The target is a nucleotidyltransferase from Eubacteriales: MKKFEHYCSNLNVLSRAGQEDLTNEFIIGGIIDKFHIQFELGWKVLKELLKYEGRQEGNTGSPREILKAAYSIYGFLDEEIWLSMLKSRNSMTNIYDGIEAQKLVHVILDSYIPEFIRLRDNLQKRYPSLVETL

The starting binder is a nanobody: QVQLQESGGGLVQPGGSLRLSCAASGSTISRNINGWYRQVPGKERELVATIGVKGRTIFADSARGRFTISRGNAKNTVYLQMNNLKPEDTAVYYCWSISPLDPTPFTWGQGTQVTVSS

Modelled complex:
């Protein structure tokens, strides 16, 4: 519940990012920071769900291991997009180059935010008490 | 992997128009985020225009209202239509393409020179 509440709360802010001035350096940085937080919350929610489902991967898995195990259970996940998010989270090049940061913001808006929303909506549907237990 | 070839640059008078083309091979442009940046020697690169997978466009303030960006699906090509050109628009224009699935190697073209005579 707590982790999923934080996931939904951060996503509510992040999902409105496309309404901001996307040429503004501070807006770009804020969107990227919110993405990093959103991704961390997302794979950790999946880790808690793997524990809830009795899966061993939920006990010790790295982000990549958690994502791989989650794909086998949650068919609504887009594996390629989540692995792309992990690569983007691990990259430092967008921090040092304004053009690279703007390119990443496009990827976040067009591809990552929709996948974060898909995760939220499908988890609410599959686990109606998620707000109360996670 | 993806190779990009810019064309359409040249010499034009102030107030004129040019249409830049970026032909792609090795990947389908419609599945990528594409854009243009420009650089004047000795100055920082400027992101001019971008077009997302679903068609969202973003323009630099210097380009907004004068430039448009589009994709030609049949030709696997991205276009930058530049109208009301100013001497400040003189630069080498580069197209770029990134896949949302692997955004960390960016692909660049070789560039095309745009010169707006004063």
């Amino acid at each position: 519940m707590k982790k999923f509440e934080h996931y939904c709360s951060n996503l509510n802010v992040l999902s409105r990012a496309g309404q901001e001035d996307l040429t503004n350096e501070f807006i770009i940085g804020g969107i990227i920071d919110k993405f990093h937080i959103q991704f961390e919350l997302g794979w950790k929610v999946l880790k808690e769900l793997l524990k809830y489902e009795g899966r061993q991967e939920g006990n010790t898995g790295s982000p990549r291991e958690i994502l791989k195990a989650a794909y086998s259970i949650y068919g609504f996940l887009d594996e390629e997009i989540w692995l792309s998010m992990l690569k983007s989270r691990n990259s430092m090049t967008n921090i040092y180059d304004g053009i690279e940061a703007q390119k990443l913001v496009h990827v976040i808006l067009d591809s990552y935010i929709p996948e974060f929303i898909r995760l939220r909506d499908n988890l609410q549907k599959r686990y109606p008490s998620l707000v109360e237990t996670l | 992997q993806v190779q990009l070839q810019e064309s359409g640059g040249g010499l034009v008078q102030p107030g004129g128009s040019l249409r830049l083309s970026c032909a792609a091979s090795g990947s389908t442009i419609s599945r990528n985020i594409n854009g243009w940046y420009r650089q004047v020697p000795g100055k920082e690169r400027e992101l001019v225009a971008t077009i997302g997978v679903k068609g969202r466009t973003i323009f630099a303030d210097s380009a907004r209202g004068r430039f448009t960006i589009s994709r030609g699906n049949a030709k696997n090509t991205v276009y930058l239509q530049m109208n009301n050109l100013k001497p400040e628009d003189t630069a080498v224009y580069y197209c770029w393409s990134i896949s949302p699935l692997d955004p960390t190697p960016f692909t660049w073209g070789q560039g095309t020179q745009v010169t707006v005579s004063s």

The site is mostly helical. The nanobody's CDR1 and CDR2 loops sit against target His106, Val107 and Asp110, while CDR3 reaches a second helical stretch carrying Glu80, Ile81, Ser84 and Lys87. Framework residues meet the target around Ile99 and Gln102, and CDR2 also touches a target loop at Leu22. Residues are numbered sequentially along each chain, not by an antibody scheme.

All structures and binding effects here are computed, not measured. Each mutant is compared with the working design, the best sequence up to that point.

P103L, in CDR3, is predicted to be helpful. The binder's Pro103 only grazes target Ser84, Ser88 and Tyr112, whereas leucine packs against target Lys87 and Val107. The gain could come from that packing or from freeing the loop of proline's rigid ring. Leu103 enters the working design.

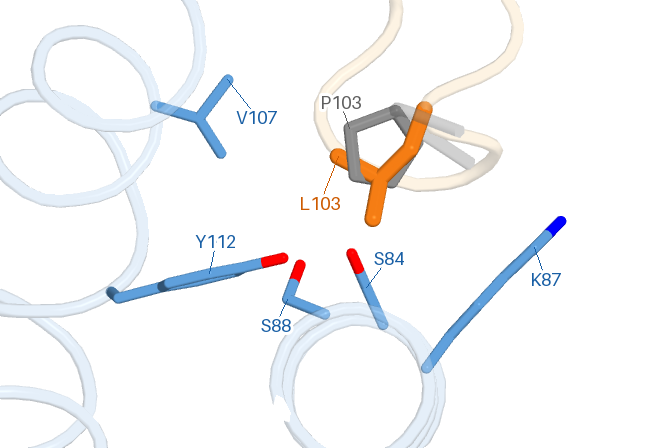
P103L beside target Ser84, Lys87 and Val107, with the old side chain in gray, the new one in orange and target residues in blue. These views use one predicted model apiece and draw its polar contacts as dashes; the description keeps to bonds found in a majority of the models.

With T50H/L103F/T104M, computed binding goes down. Before the edits, binder Thr50 in CDR2 hydrogen-bonds to target His106 and rests against it, binder Leu103 lies on target Lys87 and Val107, and binder Thr104 has no lasting partner. The mutant cannot be placed reliably on the target, so there are no new contacts to inspect. All three replacements are larger, which makes crowding plausible, but none can be singled out. The working design stays as it is.

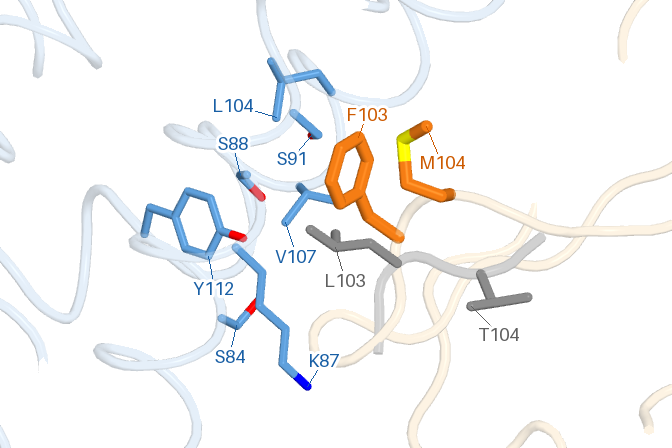
The L103F/T104M edits, with target residues including Lys87, Ser88 and Val107.

T50L is predicted to be harmless but brings no gain. Leucine still leans on target His106, though it cannot make threonine's hydrogen bond. The nanobody shifts: its Tyr37 gains hydrogen bonds to target Gln102 and His106, and its Trp96 meets that histidine, while its Leu47 and Ile58 lose touch with Gln102 and His106, respectively. These exchanges seem to cancel out, and Thr50 is retained.

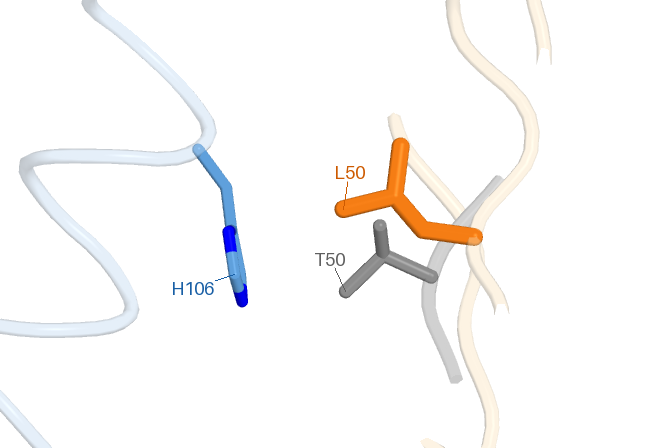
T50L next to target His106.

Predicted affinity is much lower with G52N. The binder's Gly52, in CDR2, just brushes target Asp110, and with asparagine there no dependable binding pose emerges. There may be little room for a side chain, or the loop may need a backbone shape that glycine adopts most easily. The edit is dropped.

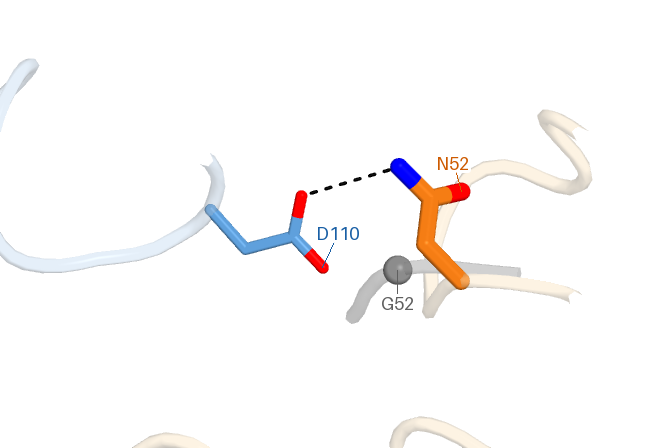
G52N next to target Asp110.

With V53T, computed binding goes up. The binder's Val53, in CDR2, holds target Asp110 through a backbone hydrogen bond. Threonine keeps that bond and adds both a side-chain hydrogen bond and packing against the same aspartate. It is about the size of valine but swaps a methyl for a hydroxyl, a natural partner for a carboxylate, which probably explains the benefit.

The pose also moves. Binder Tyr37 bonds to target Gln102, binder Trp96 meets target His106, and the backbone of binder Leu103 bonds to target Lys103. In exchange, the binder loses its Leu47 contact with target Gln102, along with its Thr50 hydrogen bond and Ile58 packing at target His106. Thr53 is carried forward.

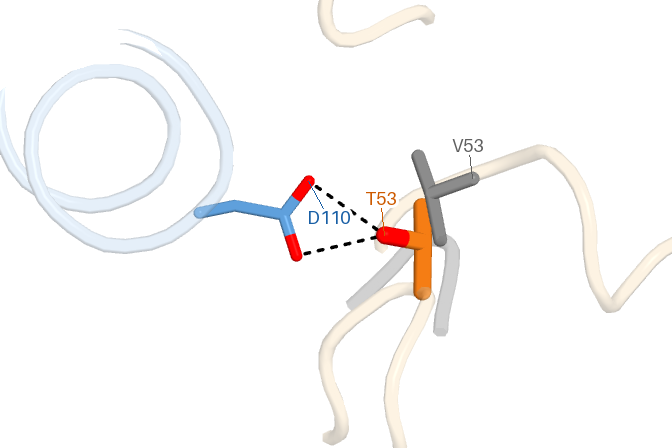
V53T next to target Asp110.

The CDR3 mutant I98W/P100V/F106W is predicted to be very harmful. Binder Ile98 sits against target Lys103 and His106, but tryptophan in its place finds no stable contact. Binder Phe106 spans target Ile99 and Lys103, and its replacement keeps only the lysine. At binder position 100, proline's light touches dwindle to valine's brush with target Ser84. The pose shifts, and although binder Arg45 gains a salt bridge to target Asp97, binder Tyr37 loses its bond to target Gln102. The larger rings may fit poorly along the helix, though the edits are not tested separately. None is kept.

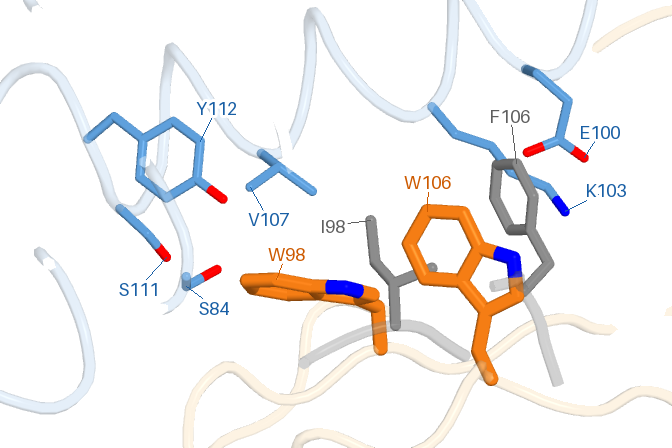
I98W/F106W near target Glu100, Lys103 and Val107, with the old binder laid onto the new pose.

For K54R/W96F/L101I, predicted affinity is higher. In CDR2, Lys54 hardly reaches target Asp110, while arginine hydrogen-bonds to that residue's backbone and lies against target Pro114. The two CDR3 edits give up some contact: Phe96 only skims target His106, where tryptophan packed, and Ile101 lets go of target Ile81 while keeping Glu80 and a backbone bond to Ser84. Elsewhere, binder Tyr37 gains a hydrogen bond to target His106, and binder Trp108 meets target Ile99. Arginine's reach and hydrogen-bonding head are a tempting explanation, but the gain belongs to the set. All three join the working design.

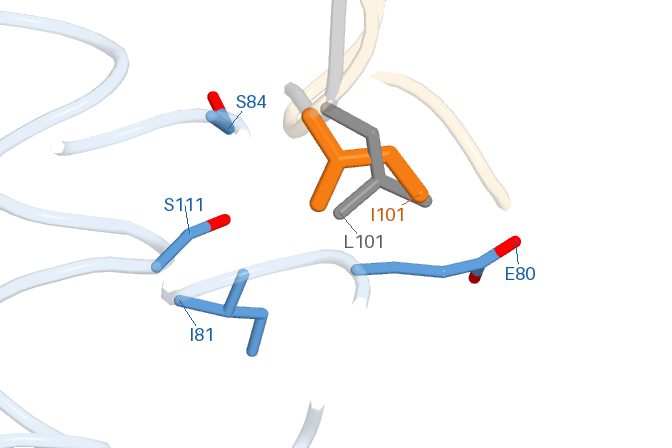
L101I among target Glu80, Ile81, Ser84 and Ser111.

I58N/S99N/P105D leaves computed binding about the same. At CDR2 position 58, asparagine rests on target Leu22 as isoleucine does. In CDR3, Ser99 and Pro105 make only glancing contact with target Val107 and Lys103, and their replacements have no steady partners. Nearby, binder Phe96 gains packing on target His106 while binder Phe106 loses target Ile99. The edited side chains may be too peripheral for these swaps to matter much, and the set is not adopted.

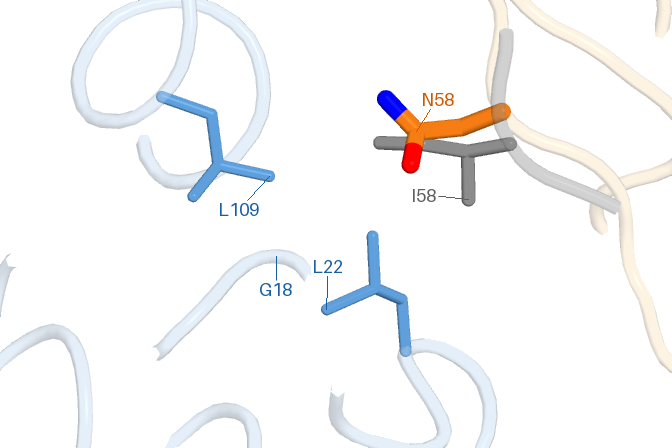
I58N with target Gly18, Leu22 and Leu109.

Computed binding goes down sharply with I33F. The binder's Ile33, in CDR1, nestles against target His106, Val107 and Asp110, in the middle of the site. The phenylalanine mutant has no trustworthy pose, suggesting that a space suited to a compact branched side chain cannot take a broad, rigid ring. Ile33 stays.

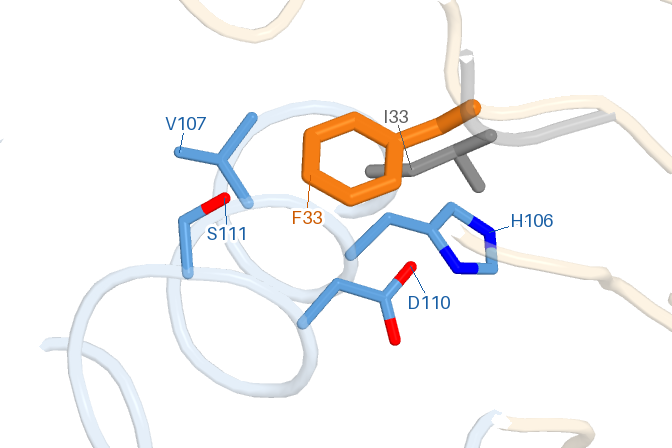
I33F with target His106, Val107, Asp110 and Ser111.

I101L/L103R/T104D gives a much lower predicted affinity. On the binder, Leu101 keeps its contact with target Glu80 but lacks isoleucine's backbone bond to target Ser84. Binder Arg103 also loses that serine while staying against target Lys87, and binder Asp104 preserves threonine's backbone bond to target Lys103. Packing at target Ile99 and Leu22 is reduced too. Losing hold of Ser84 and setting a positive charge beside a lysine could both contribute. The working design is unchanged.

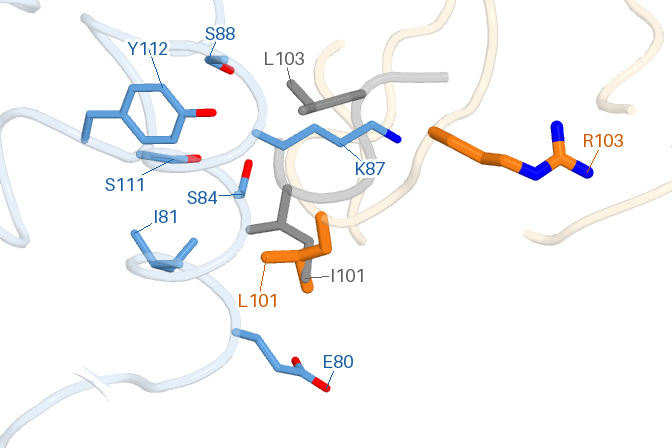
I101L/L103R with target residues including Glu80, Ile81, Ser84 and Lys87.

I33W is predicted to be strongly harmful. Where the binder's isoleucine fits against target His106, Val107 and Asp110, tryptophan leaves the nanobody without a convincing placement. Together with the phenylalanine result, this points to a size limit at binder position 33, and the edit is discarded.

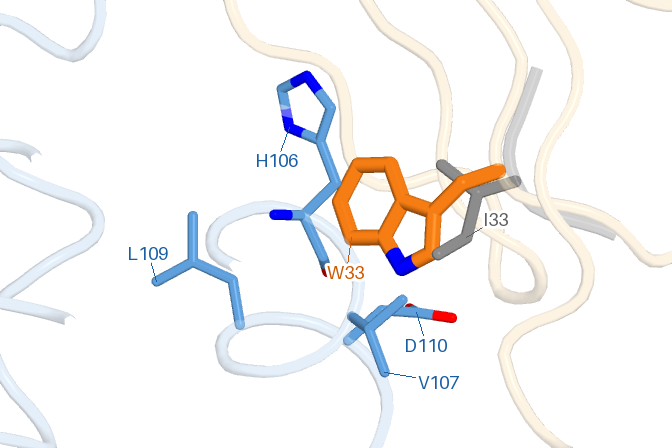
I33W with target His106, Val107, Leu109 and Asp110.

Predicted affinity is essentially unchanged by L103N. In the working design, Leu103 now packs against target Ser84 and Lys87, while asparagine only grazes target Lys87, Ser88 and Lys103. Since giving up the packing costs so little, the earlier benefit of P103L may owe more to removing proline than to adding a hydrophobic contact. Leu103 remains.

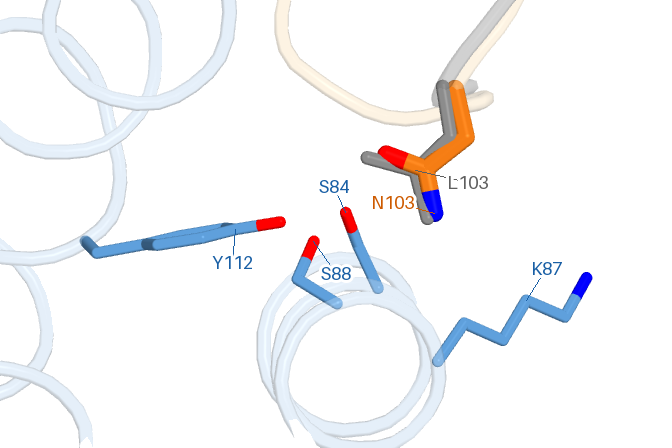
L103N with target Ser84, Lys87, Ser88 and Tyr112.

N32Y/I58N/T104D is predicted to be helpful. Binder Asn58 keeps isoleucine's contact with target Leu22 and adds a hydrogen bond to the backbone of target Gly18, which a hydrocarbon side chain cannot do. Binder Asp104 makes the same backbone bond to target Lys103 as threonine, and CDR1 position 32 has no steady target contact before or after. The new bond is the visible difference, but Asn58 did not form it in the earlier, neutral mutant, so it cannot take sole credit. All three edits are carried forward.

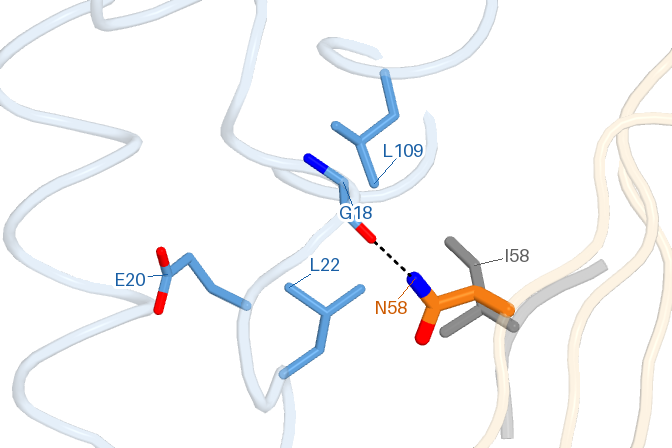
I58N with target Gly18, Glu20, Leu22 and Leu109.

With R56Q/P100L/L103Y, computed binding goes down steeply. Binder Arg56 barely reaches target Gly18, whereas glutamine bonds to both the backbone and side chain of target Asp110. Binder Tyr103 keeps leucine's contact with target Lys87, adding Ser91 and a bond to the Ser88 backbone. Binder Leu100 trades proline's backbone bond to target Ser111 for packing on Val107 and Ser111. Meanwhile, binder Asn58 loses target Gly18 and Leu22, and binder Asp61 loses target Asp21. The local gains may come at the price of releasing that target loop. The set is left behind.

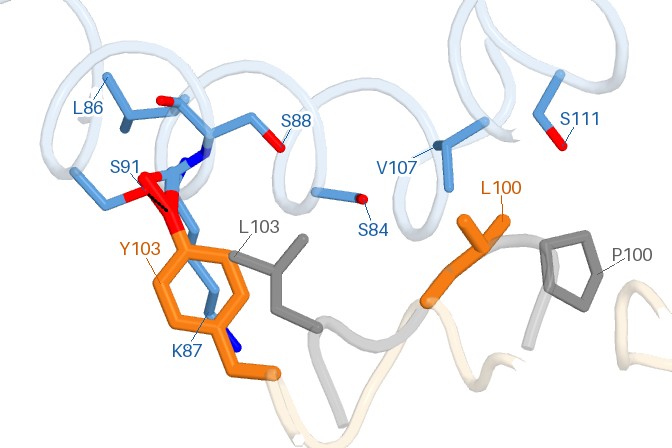
P100L/L103Y with target residues including Lys87, Ser88, Ser91, Val107 and Ser111.

Predicted affinity is lower for N58R. The binder's asparagine holds target Gly18 and Leu22, while arginine turns to the helix, bonding to target His106, lying on Leu109 and forming a salt bridge with Asp110. The nanobody shifts, and its Arg54 gains a salt bridge to target Asp78. However, its Ile33 and Thr50 come off target His106, and its Tyr37 comes off target Ile99. The new charge pairs apparently do not repay the lost packing, so Asn58 stays.

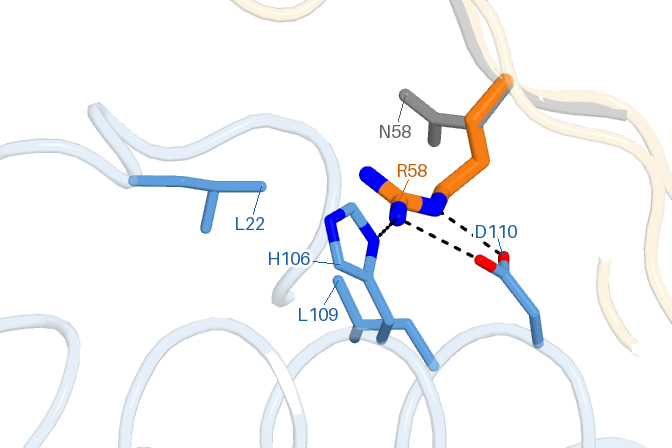
N58R near target Leu22, His106, Leu109 and Asp110, with the old binder laid onto the new pose.

G52K is predicted to be very harmful. Unlike glycine, which scarcely touches target Asp110, lysine presses on both Leu109 and Asp110. Despite some new CDR3 contacts, the binder loses Thr50's packing on target His106, Arg54's bond to target Asp110 and Pro100's bond to target Ser111. As with asparagine, a side chain here seems to disturb the surrounding fit. Gly52 is retained.

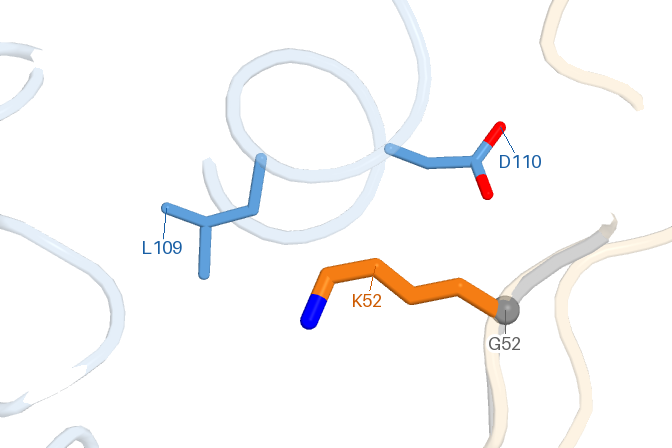
G52K beside target Leu109 and Asp110.

The best design overall carries N32Y/V53T/K54R/I58N/W96F/L101I/P103L/T104D. Its predicted affinity is much higher than that of the starting nanobody, and its interface is modelled with confidence.

Its sequence is: QVQLQESGGGLVQPGGSLRLSCAASGSTISRYINGWYRQVPGKERELVATIGTRGRTNFADSARGRFTISRGNAKNTVYLQMNNLKPEDTAVYYCFSISPIDLDPFTWGQGTQVTVSS

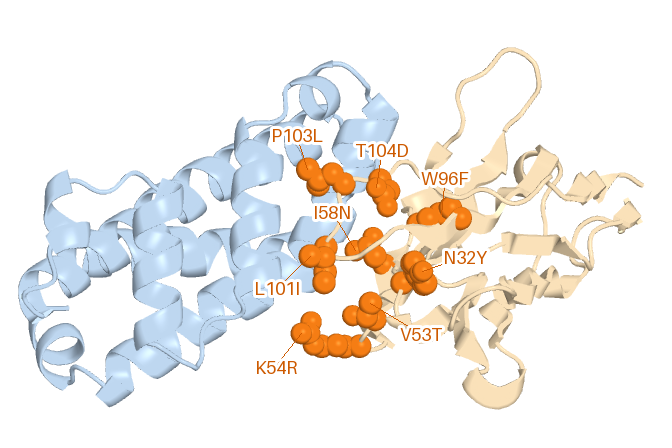
The whole final complex, with the target in pale blue, the binder in pale orange and side chains that differ from the start as orange spheres.

The predictions favor a binder that fits closely along the target helix bearing Lys103, His106, Val107 and Asp110. Compact side chains at binder Ile33, Thr50 and Ile98 gather around target His106, with glycine preferred at binder position 52. Binder Tyr37 hydrogen-bonds to target Gln102 and His106, and joins the binder's aromatic Phe106 and Trp108 in covering target Ile99. Target Asp110 suits hydrogen-bond donors: a small hydroxyl at binder position 53 has the clearest support, while binder Arg54 is favored as part of a set.

Toward the edges, the favored design holds target Gly18 and Leu22 with a short polar Asn58. Its Pro100 and Ile101 make backbone bonds to target Ser111 and Ser84, and at its position 103 leucine is preferred to proline, with asparagine doing about as well as leucine.

The predictions argue against aromatic rings at binder position 33, side chains at 52 and arginine at 58. They also disfavor added bulk at binder positions 98, 100, 103 and 106, though that evidence comes only from combined edits. On this target, extra contacts tend not to raise predicted affinity when they cost the fit already in place.